A leucine in a loop of the target, a bacterial Peptidase M15A C-terminal domain-containing protein, lay at the center of the site, where the starting nanobody met it with both CDR1 and CDR3. All structures and binding outcomes here were computed, and none was measured.

Target sequence: MITLTEYYMGRDREFPEEFEGANVEHNAKFLLHQVNGLLKSLNIDNVEVRSGWRPRVINEKVGGSSRSYHIVGRAIDIADPLGGLGIILSQNPEKLRAHQLWLEDPQKTKTWVHLDNGIRKDRESRIFLP

Starting nanobody: QVQLVETGGGLVQAGGSLRLSCVASGGAFFDLHAGWFRQAPGKERDFVAGIRLNIQMFYYQDSVKGRFTISRDNAKNTVYLQMNSLKPEDTAVYYCKAKADSKSTVGDEEMVWGRGTLVTVSS

Predicted structure:
Amino acid sequence: MITLTEYYMGRDREFPEEFEGANVEHNAKFLLHQVNGLLKSLNIDNVEVRSGWRPRVINEKVGGSSRSYHIVGRAIDIADPLGGLGIILSQNPEKLRAHQLWLEDPQKTKTWVHLDNGIRKDRESRIFLP
Amino acid sequence: QVQLVETGGGLVQAGGSLRLSCVASGGAFFDLHAGWFRQAPGKERDFVAGIRLNIQMFYYQDSVKGRFTISRDNAKNTVYLQMNSLKPEDTAVYYCKAKADSKSTVGDEEMVWGRGTLVTVSS
């Protein structure tokens, strides 16, 4: 299961004012409840966090959108070098919906999966294009 | 350069078992990310099972959960797929996929495919 420590990647200590100001702890606790619930429903125990909370400076350095849900603790990237997790998630839209999660199209992310709890028009697939 | 060789395919009746092997050479096994994919006639290649060796992650396609088990033998640089309770719909060419990068001073990931091994499950 993913911990808050893994999700913060030490950035909560490096950028404490932004961490507090963006309400990251509240958002991250809710996000990880949803994501860990999804992983448990798929019997997936161990994953590697590729990117968790991204302060604005880090988000800019990695080329992320200024509106990225990573900035506010509402998105996570999980490593997927084989592409298998992306396939599993895309084939289980009912589980994405049950945990109120959106999956970025795995064909666009390639070696990771992006999950967020952002607000979008409902789609049966629970997959979005960036 | 990592080379992947699959063995263990063949003809088996429904309800039977097979064990596929994928032997990796030319790379460090500790960095090897390995998975099994399959391609049935007229269909696209699909995911079957995966192992992330660095974090001991094991994961499976829903249709094979409880019947197939992925494992490894570190000493032999080999990843296995134990297939039990086989069904005619498991008929496919099975491919091993693994990470080619054995060492990098600059992060570089390249995945390599084996040539495949045919599994035929008769009714």

That leucine was Leu82. Nearby, the binder's framework covered the target helix bearing Gly84, Ile87, Ile88 and Gln91, while CDR2 lay along the target loop from Asn46 to Glu48. Each round edited the parent, meaning the best design so far.

Round 1 made E110V in CDR3, where the glutamate had no lasting contact with the target. The edit was predicted to be strongly unfavorable and was dropped. The variant had no reliable pose, a result the contacts did not explain.

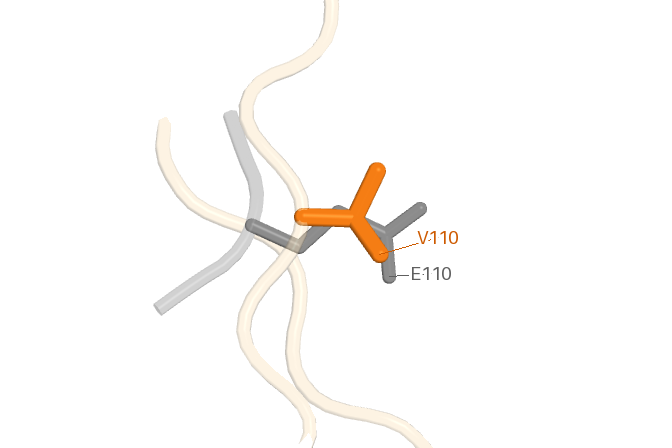
E110V, with the old side chain gray and the new one orange; target residues, blue in close-ups, were too distant to draw here. The close-ups each come from a single predicted structure, whose polar contacts are dashed; only those that persist from model to model count as bonds in the text.

Round 2 made I55R in CDR2, replacing an isoleucine that rested on the target's Val47. The variant showed poorer predicted binding and was set aside. It could not be placed with confidence; in this parent, arginine may not have made up for the lost hydrophobic contact.

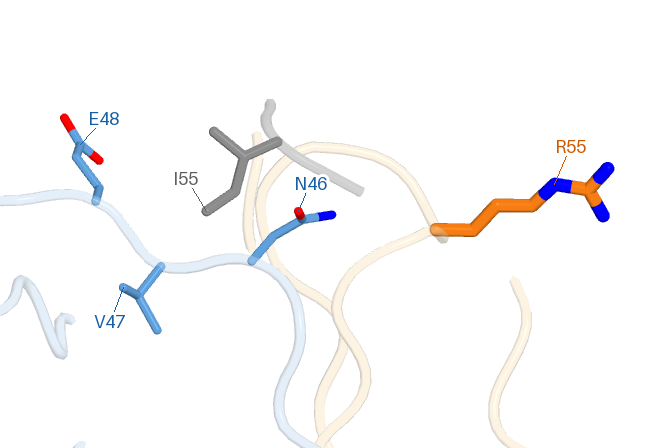
I55R laid onto the parent's pose, beside target Asn46, Val47 and Glu48.

Round 3 made G35V in CDR1, at a glycine that grazed the target's Leu82. The change was predicted to hurt binding badly, so glycine stayed. No dependable pose emerged, perhaps because a branched side chain crowded the space that leucine occupied.

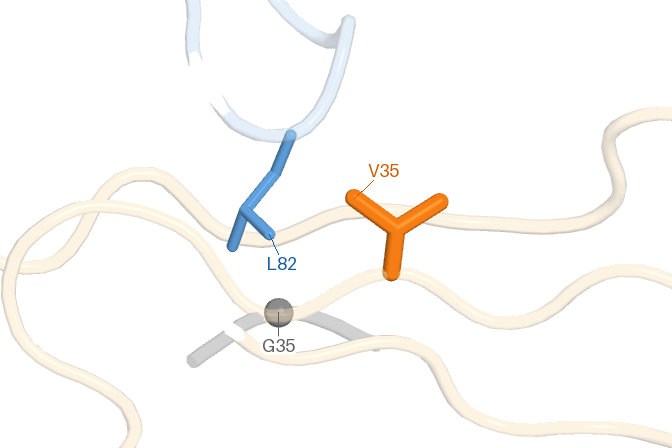
G35V beside target Leu82.

Round 4 made N54K in CDR2, where the asparagine only brushed the target's Glu48. The edit was computed to be strongly favorable, and the variant became the parent. Lys54 had no steady partner, but the binder gained a backbone hydrogen bond from Gln56 to target Asn46, and packing from Tyr59 onto target Ile44 and from Lys97 onto target Leu82. Lysine may have helped by reseating CDR2 or by bringing positive charge near an acidic patch.

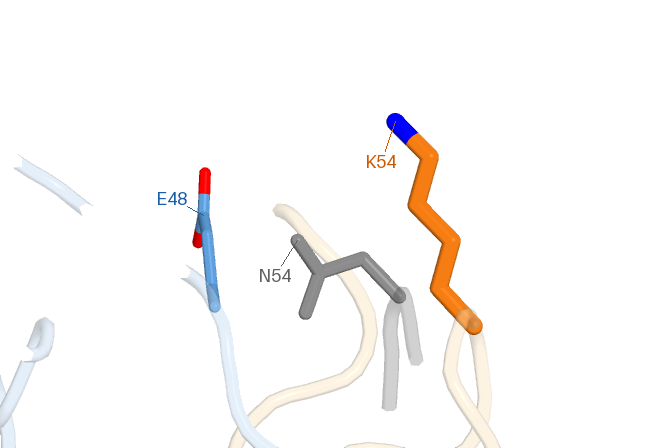
N54K beside target Glu48.

Round 5 made G50V+Y59F in CDR2. Gly50 lightly touched the target's Leu82, and Tyr59 lay against the target's Ile44, Gly84 and Ile88. The variant showed much poorer predicted binding and was discarded. It had no convincing pose. Added bulk or the missing hydroxyl could have been responsible, and this round could not separate them.

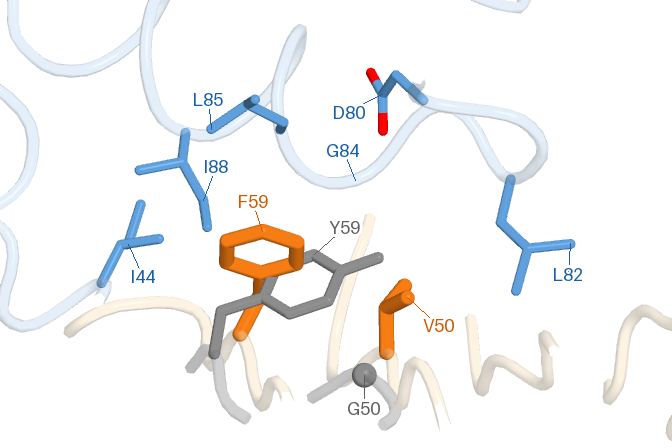
G50V+Y59F with target residues including Ile44, Leu82, Gly84 and Ile88.

Round 6 made M57S in CDR2, where methionine lay across the target's Asn46 and Val47. The change hurt modelled binding and was not kept. Ser57 still touched Asn46 and hydrogen-bonded to its backbone, but no longer reached Val47. The new polar bond apparently did not repay the loss of a long nonpolar side chain.

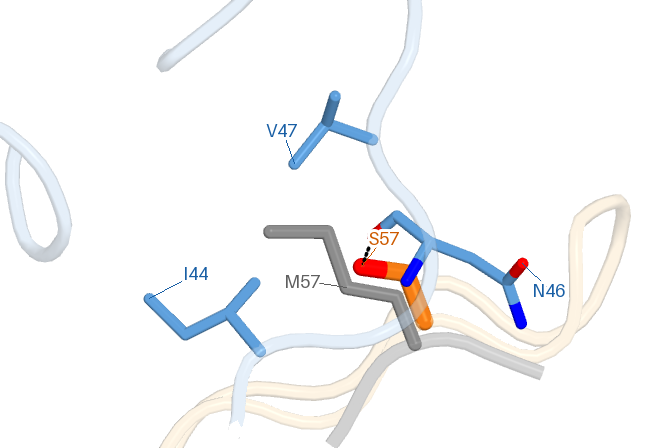
M57S beside target Ile44, Asn46 and Val47.

Round 7 made K97R+M111L in CDR3. Lys97 pressed against the target's Leu82 and hydrogen-bonded to its backbone, while Met111 covered the target's Pro81 and Leu82. The pair was predicted to be highly unfavorable, and the parent stood. No reliable pose was found. Both edits preserved chemical class but altered shape, which may have spoiled a close fit; neither could be blamed individually.

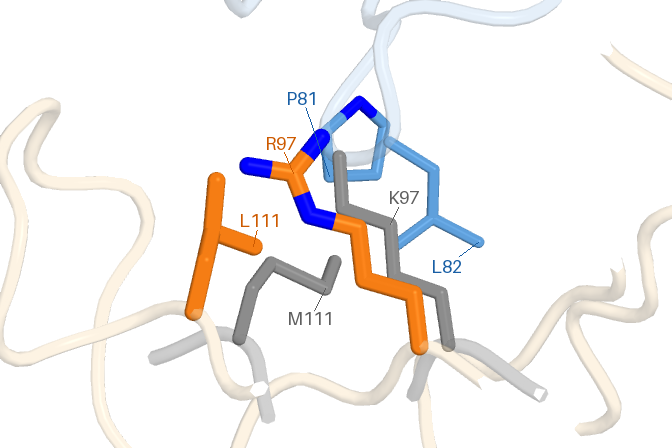
K97R+M111L beside target Pro81 and Leu82.

Round 8 made R52N in CDR2, replacing an arginine that formed a salt bridge with the target's Glu48. The variant showed essentially unchanged predicted binding, and Arg52 stayed. Asn52 hydrogen-bonded to the same glutamate. The binder's Phe37 gained contact with target Leu82 and Ile87, and its Lys54 with Glu48. Meanwhile its Ile55 and Gln56 lost backbone bonds to target Asn46, and its Met57 left target Val47. Gains and losses seemingly cancelled.

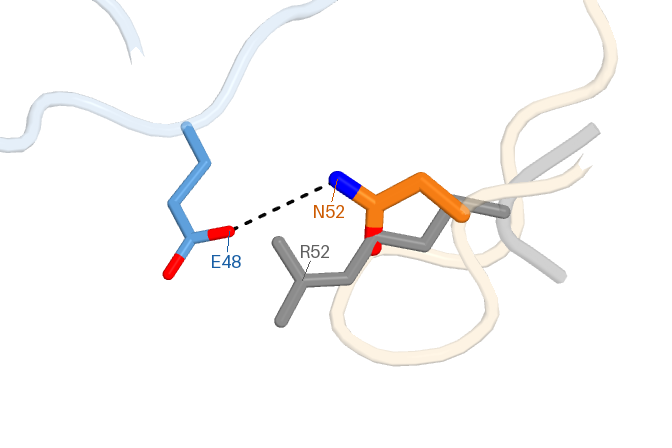
R52N beside target Glu48.

Round 9 made Y59F alone, removing the hydroxyl from the ring that met the target's Ile44, Gly84 and Ile88. The change was predicted to hurt binding and was dropped. Phenylalanine kept all those contacts, suggesting a polar role for the hydroxyl, although no partner was evident. The loss was smaller than in round 5, implying that G50V had added harm there.

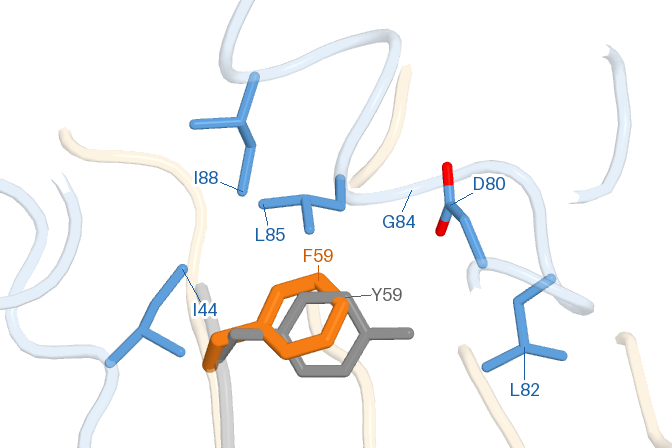
Y59F with target residues including Ile44, Gly84 and Ile88.

Round 10 made F30S+I55R. Phe30 in CDR1 had no persistent target contact, while Ile55 touched the target's Val47 and made a backbone hydrogen bond to its Asn46. The pair was predicted to be favorable and was carried forward. Ser30 had no steady contact either, but Arg55 formed a salt bridge with target Glu6, hydrogen-bonded to the backbone of Asn46 and Val47, and leaned on target Glu48. Arginine's reach and charge plausibly suited this acidic edge. Since I55R had fared worse in round 2, any benefit from it probably depended on Lys54, Ser30 or both, and F30S could have contributed in its own right.

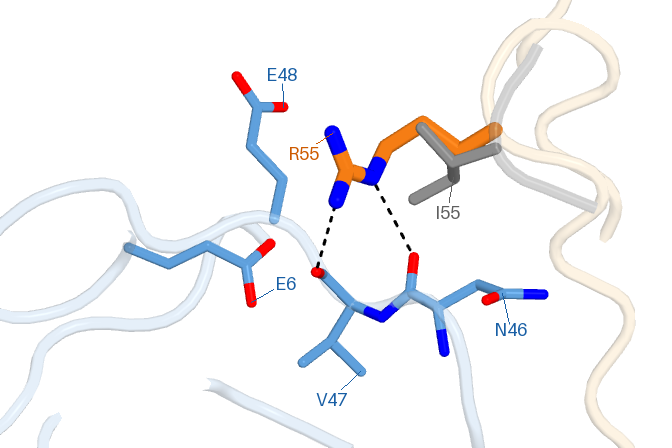
I55R beside target Glu6, Asn46, Val47 and Glu48.

Round 11 made M111V, shortening the CDR3 side chain that covered the target's Pro81 and Leu82. The variant showed about the same computed binding, and methionine was retained. Val111 reached only Leu82, so contact with the proline from this position appeared dispensable.

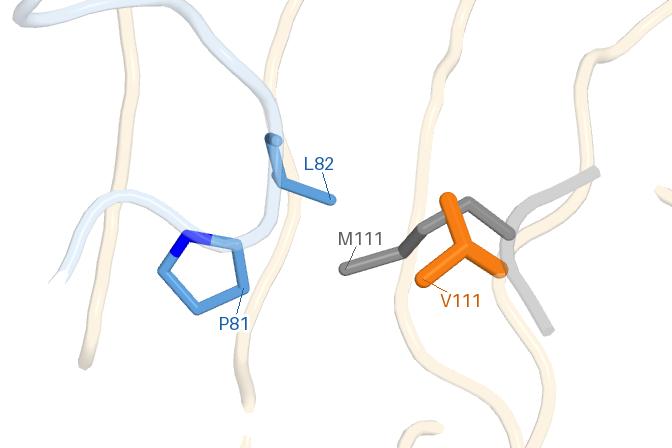
M111V beside target Pro81 and Leu82.

Round 12 made G50N, at the CDR2 glycine that skimmed the target's Leu82. The change was predicted to hurt binding severely and was rejected. Asn50 itself hardly touched the leucine. The binder's Arg55 gained a salt bridge to target Glu48 but lost its bonds to the target backbone at Asn46 and Val47. The binder's Phe37 met target Ile87, while its Tyr59 left target Gly84. Making room for a side chain may have shifted the whole interface.

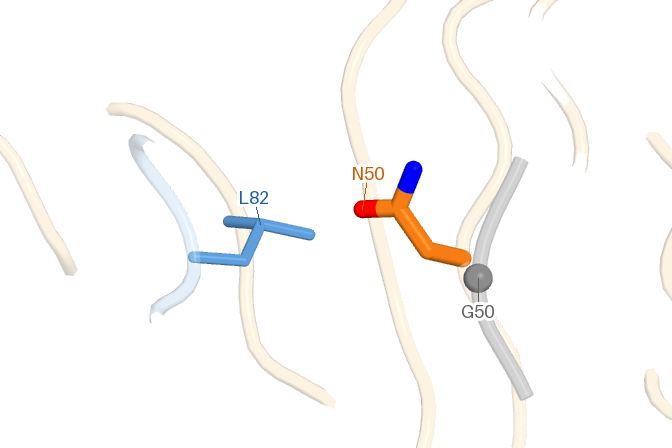
G50N beside target Leu82.

Round 13 made H33D in CDR1, where histidine sat against the target's Pro81 and Leu82. The edit was modelled as favorable and joined the parent. Asp33 only grazed Pro81. The binder's Arg52 now met that proline and its Tyr59 met target Ile88, although its Lys97 lost packing against Leu82. The smaller residue may have let its neighbors settle, and its negative charge might have helped position Arg52.

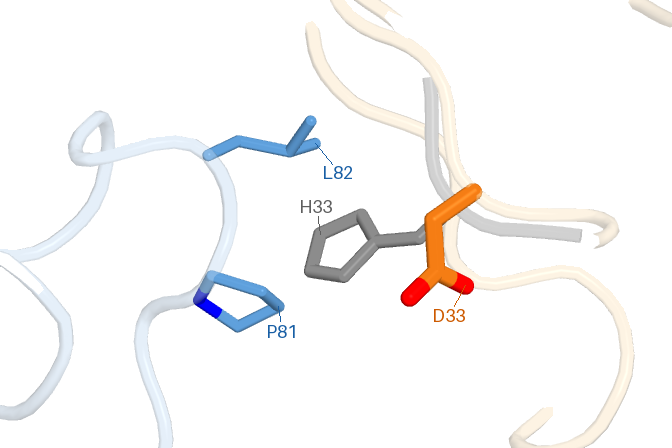
H33D beside target Pro81 and Leu82.

Round 14 made G50R, again at the glycine in slight contact with the target's Leu82. The variant showed far poorer predicted binding and was dropped. It gave no trustworthy pose. Nonpolar, polar and charged replacements had now all fared badly here, valine as part of a pair, which pointed to a lack of room or a backbone that needed glycine.

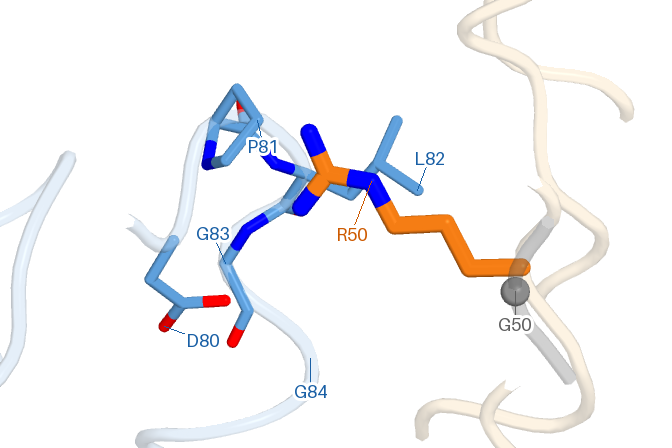
G50R laid onto the parent's pose, beside target Asp80 through Gly84.

Round 15 made M111F, putting an aromatic ring where methionine met the target's Pro81 and Leu82. The change was roughly neutral for predicted binding, and the parent stood. Phe111 kept both contacts. Together with the valine result, this suggested a position tolerant of different hydrophobic shapes, and made K97R the likelier, though unproven, cause of the loss in round 7.

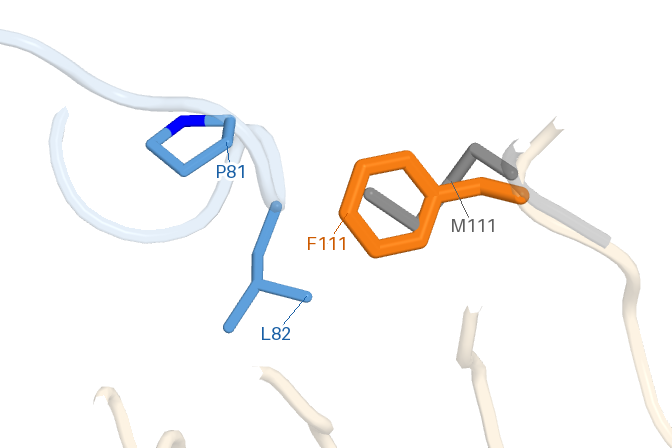
M111F beside target Pro81 and Leu82.

Round 16 made R55G, removing the CDR2 side chain that bonded to the target backbone at Asn46 and Val47 and rested on its Glu48. The edit was predicted to be strongly unfavorable, so arginine stayed. Gly55 held no steady contact. The binder's Asp33 gained packing against target Pro81 and Leu82, and its Lys97 against Leu82, while its Met111 lost that leucine. These shifts apparently could not replace the arginine's hold on the target loop.

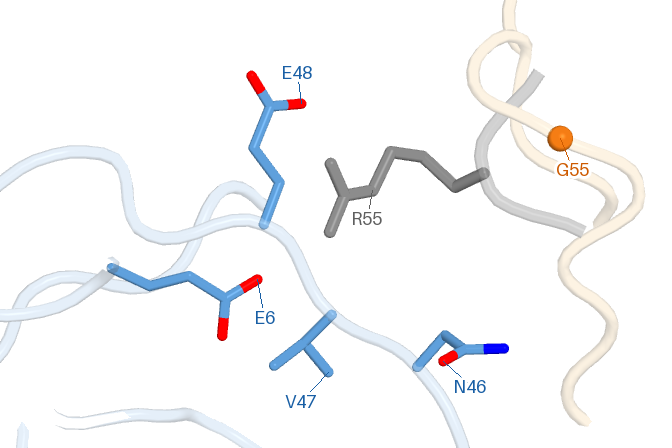
R55G beside target Glu6, Asn46, Val47 and Glu48.

The best design overall came from round 13 and carried F30S+H33D+N54K+I55R. It was predicted to bind far better than the starting nanobody, with a confidently modelled interface.

Final nanobody: QVQLVETGGGLVQAGGSLRLSCVASGGAFSDLDAGWFRQAPGKERDFVAGIRLKRQMFYYQDSVKGRFTISRDNAKNTVYLQMNSLKPEDTAVYYCKAKADSKSTVGDEEMVWGRGTLVTVSS

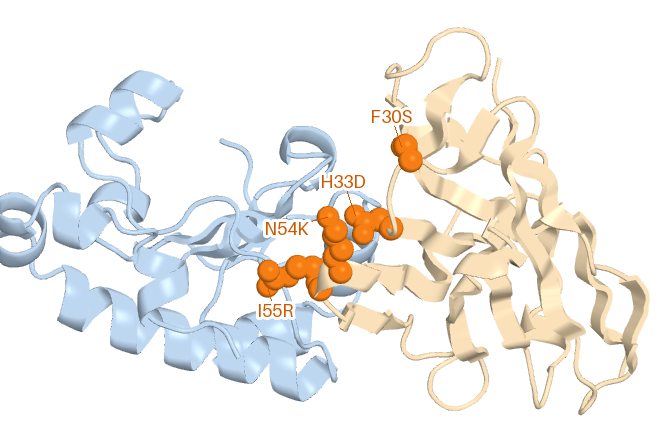
The whole final complex, with the target pale blue, the binder pale orange and the side chains that differed from the start as orange spheres.

Along the target's Asn46 to Glu48 loop, the predictions favored a binder with long CDR2 side chains: Arg55 for hydrogen bonds to the backbone, in the company of Lys54 and Ser30, and Met57 for nonpolar contact. Binder position 52 accepted either arginine or asparagine as a partner for target Glu48. Around the target's Pro81 and Leu82, they favored aspartate over histidine at binder position 33, with Lys97 bonding to the backbone and methionine, valine or phenylalanine at 111.

On the target helix, the binder's Phe47 and Tyr59 supplied aromatic packing, with tyrosine preferred to phenylalanine at 59. The binder's Asp46 and Gln61 hydrogen-bonded to target Gln91, and its Lys65 to the backbone of target Leu42, though no framework position was varied. The predictions argued against adding side chains at binder Gly35 or Gly50, cutting back Arg55 or Met57, and making E110V or K97R+M111L.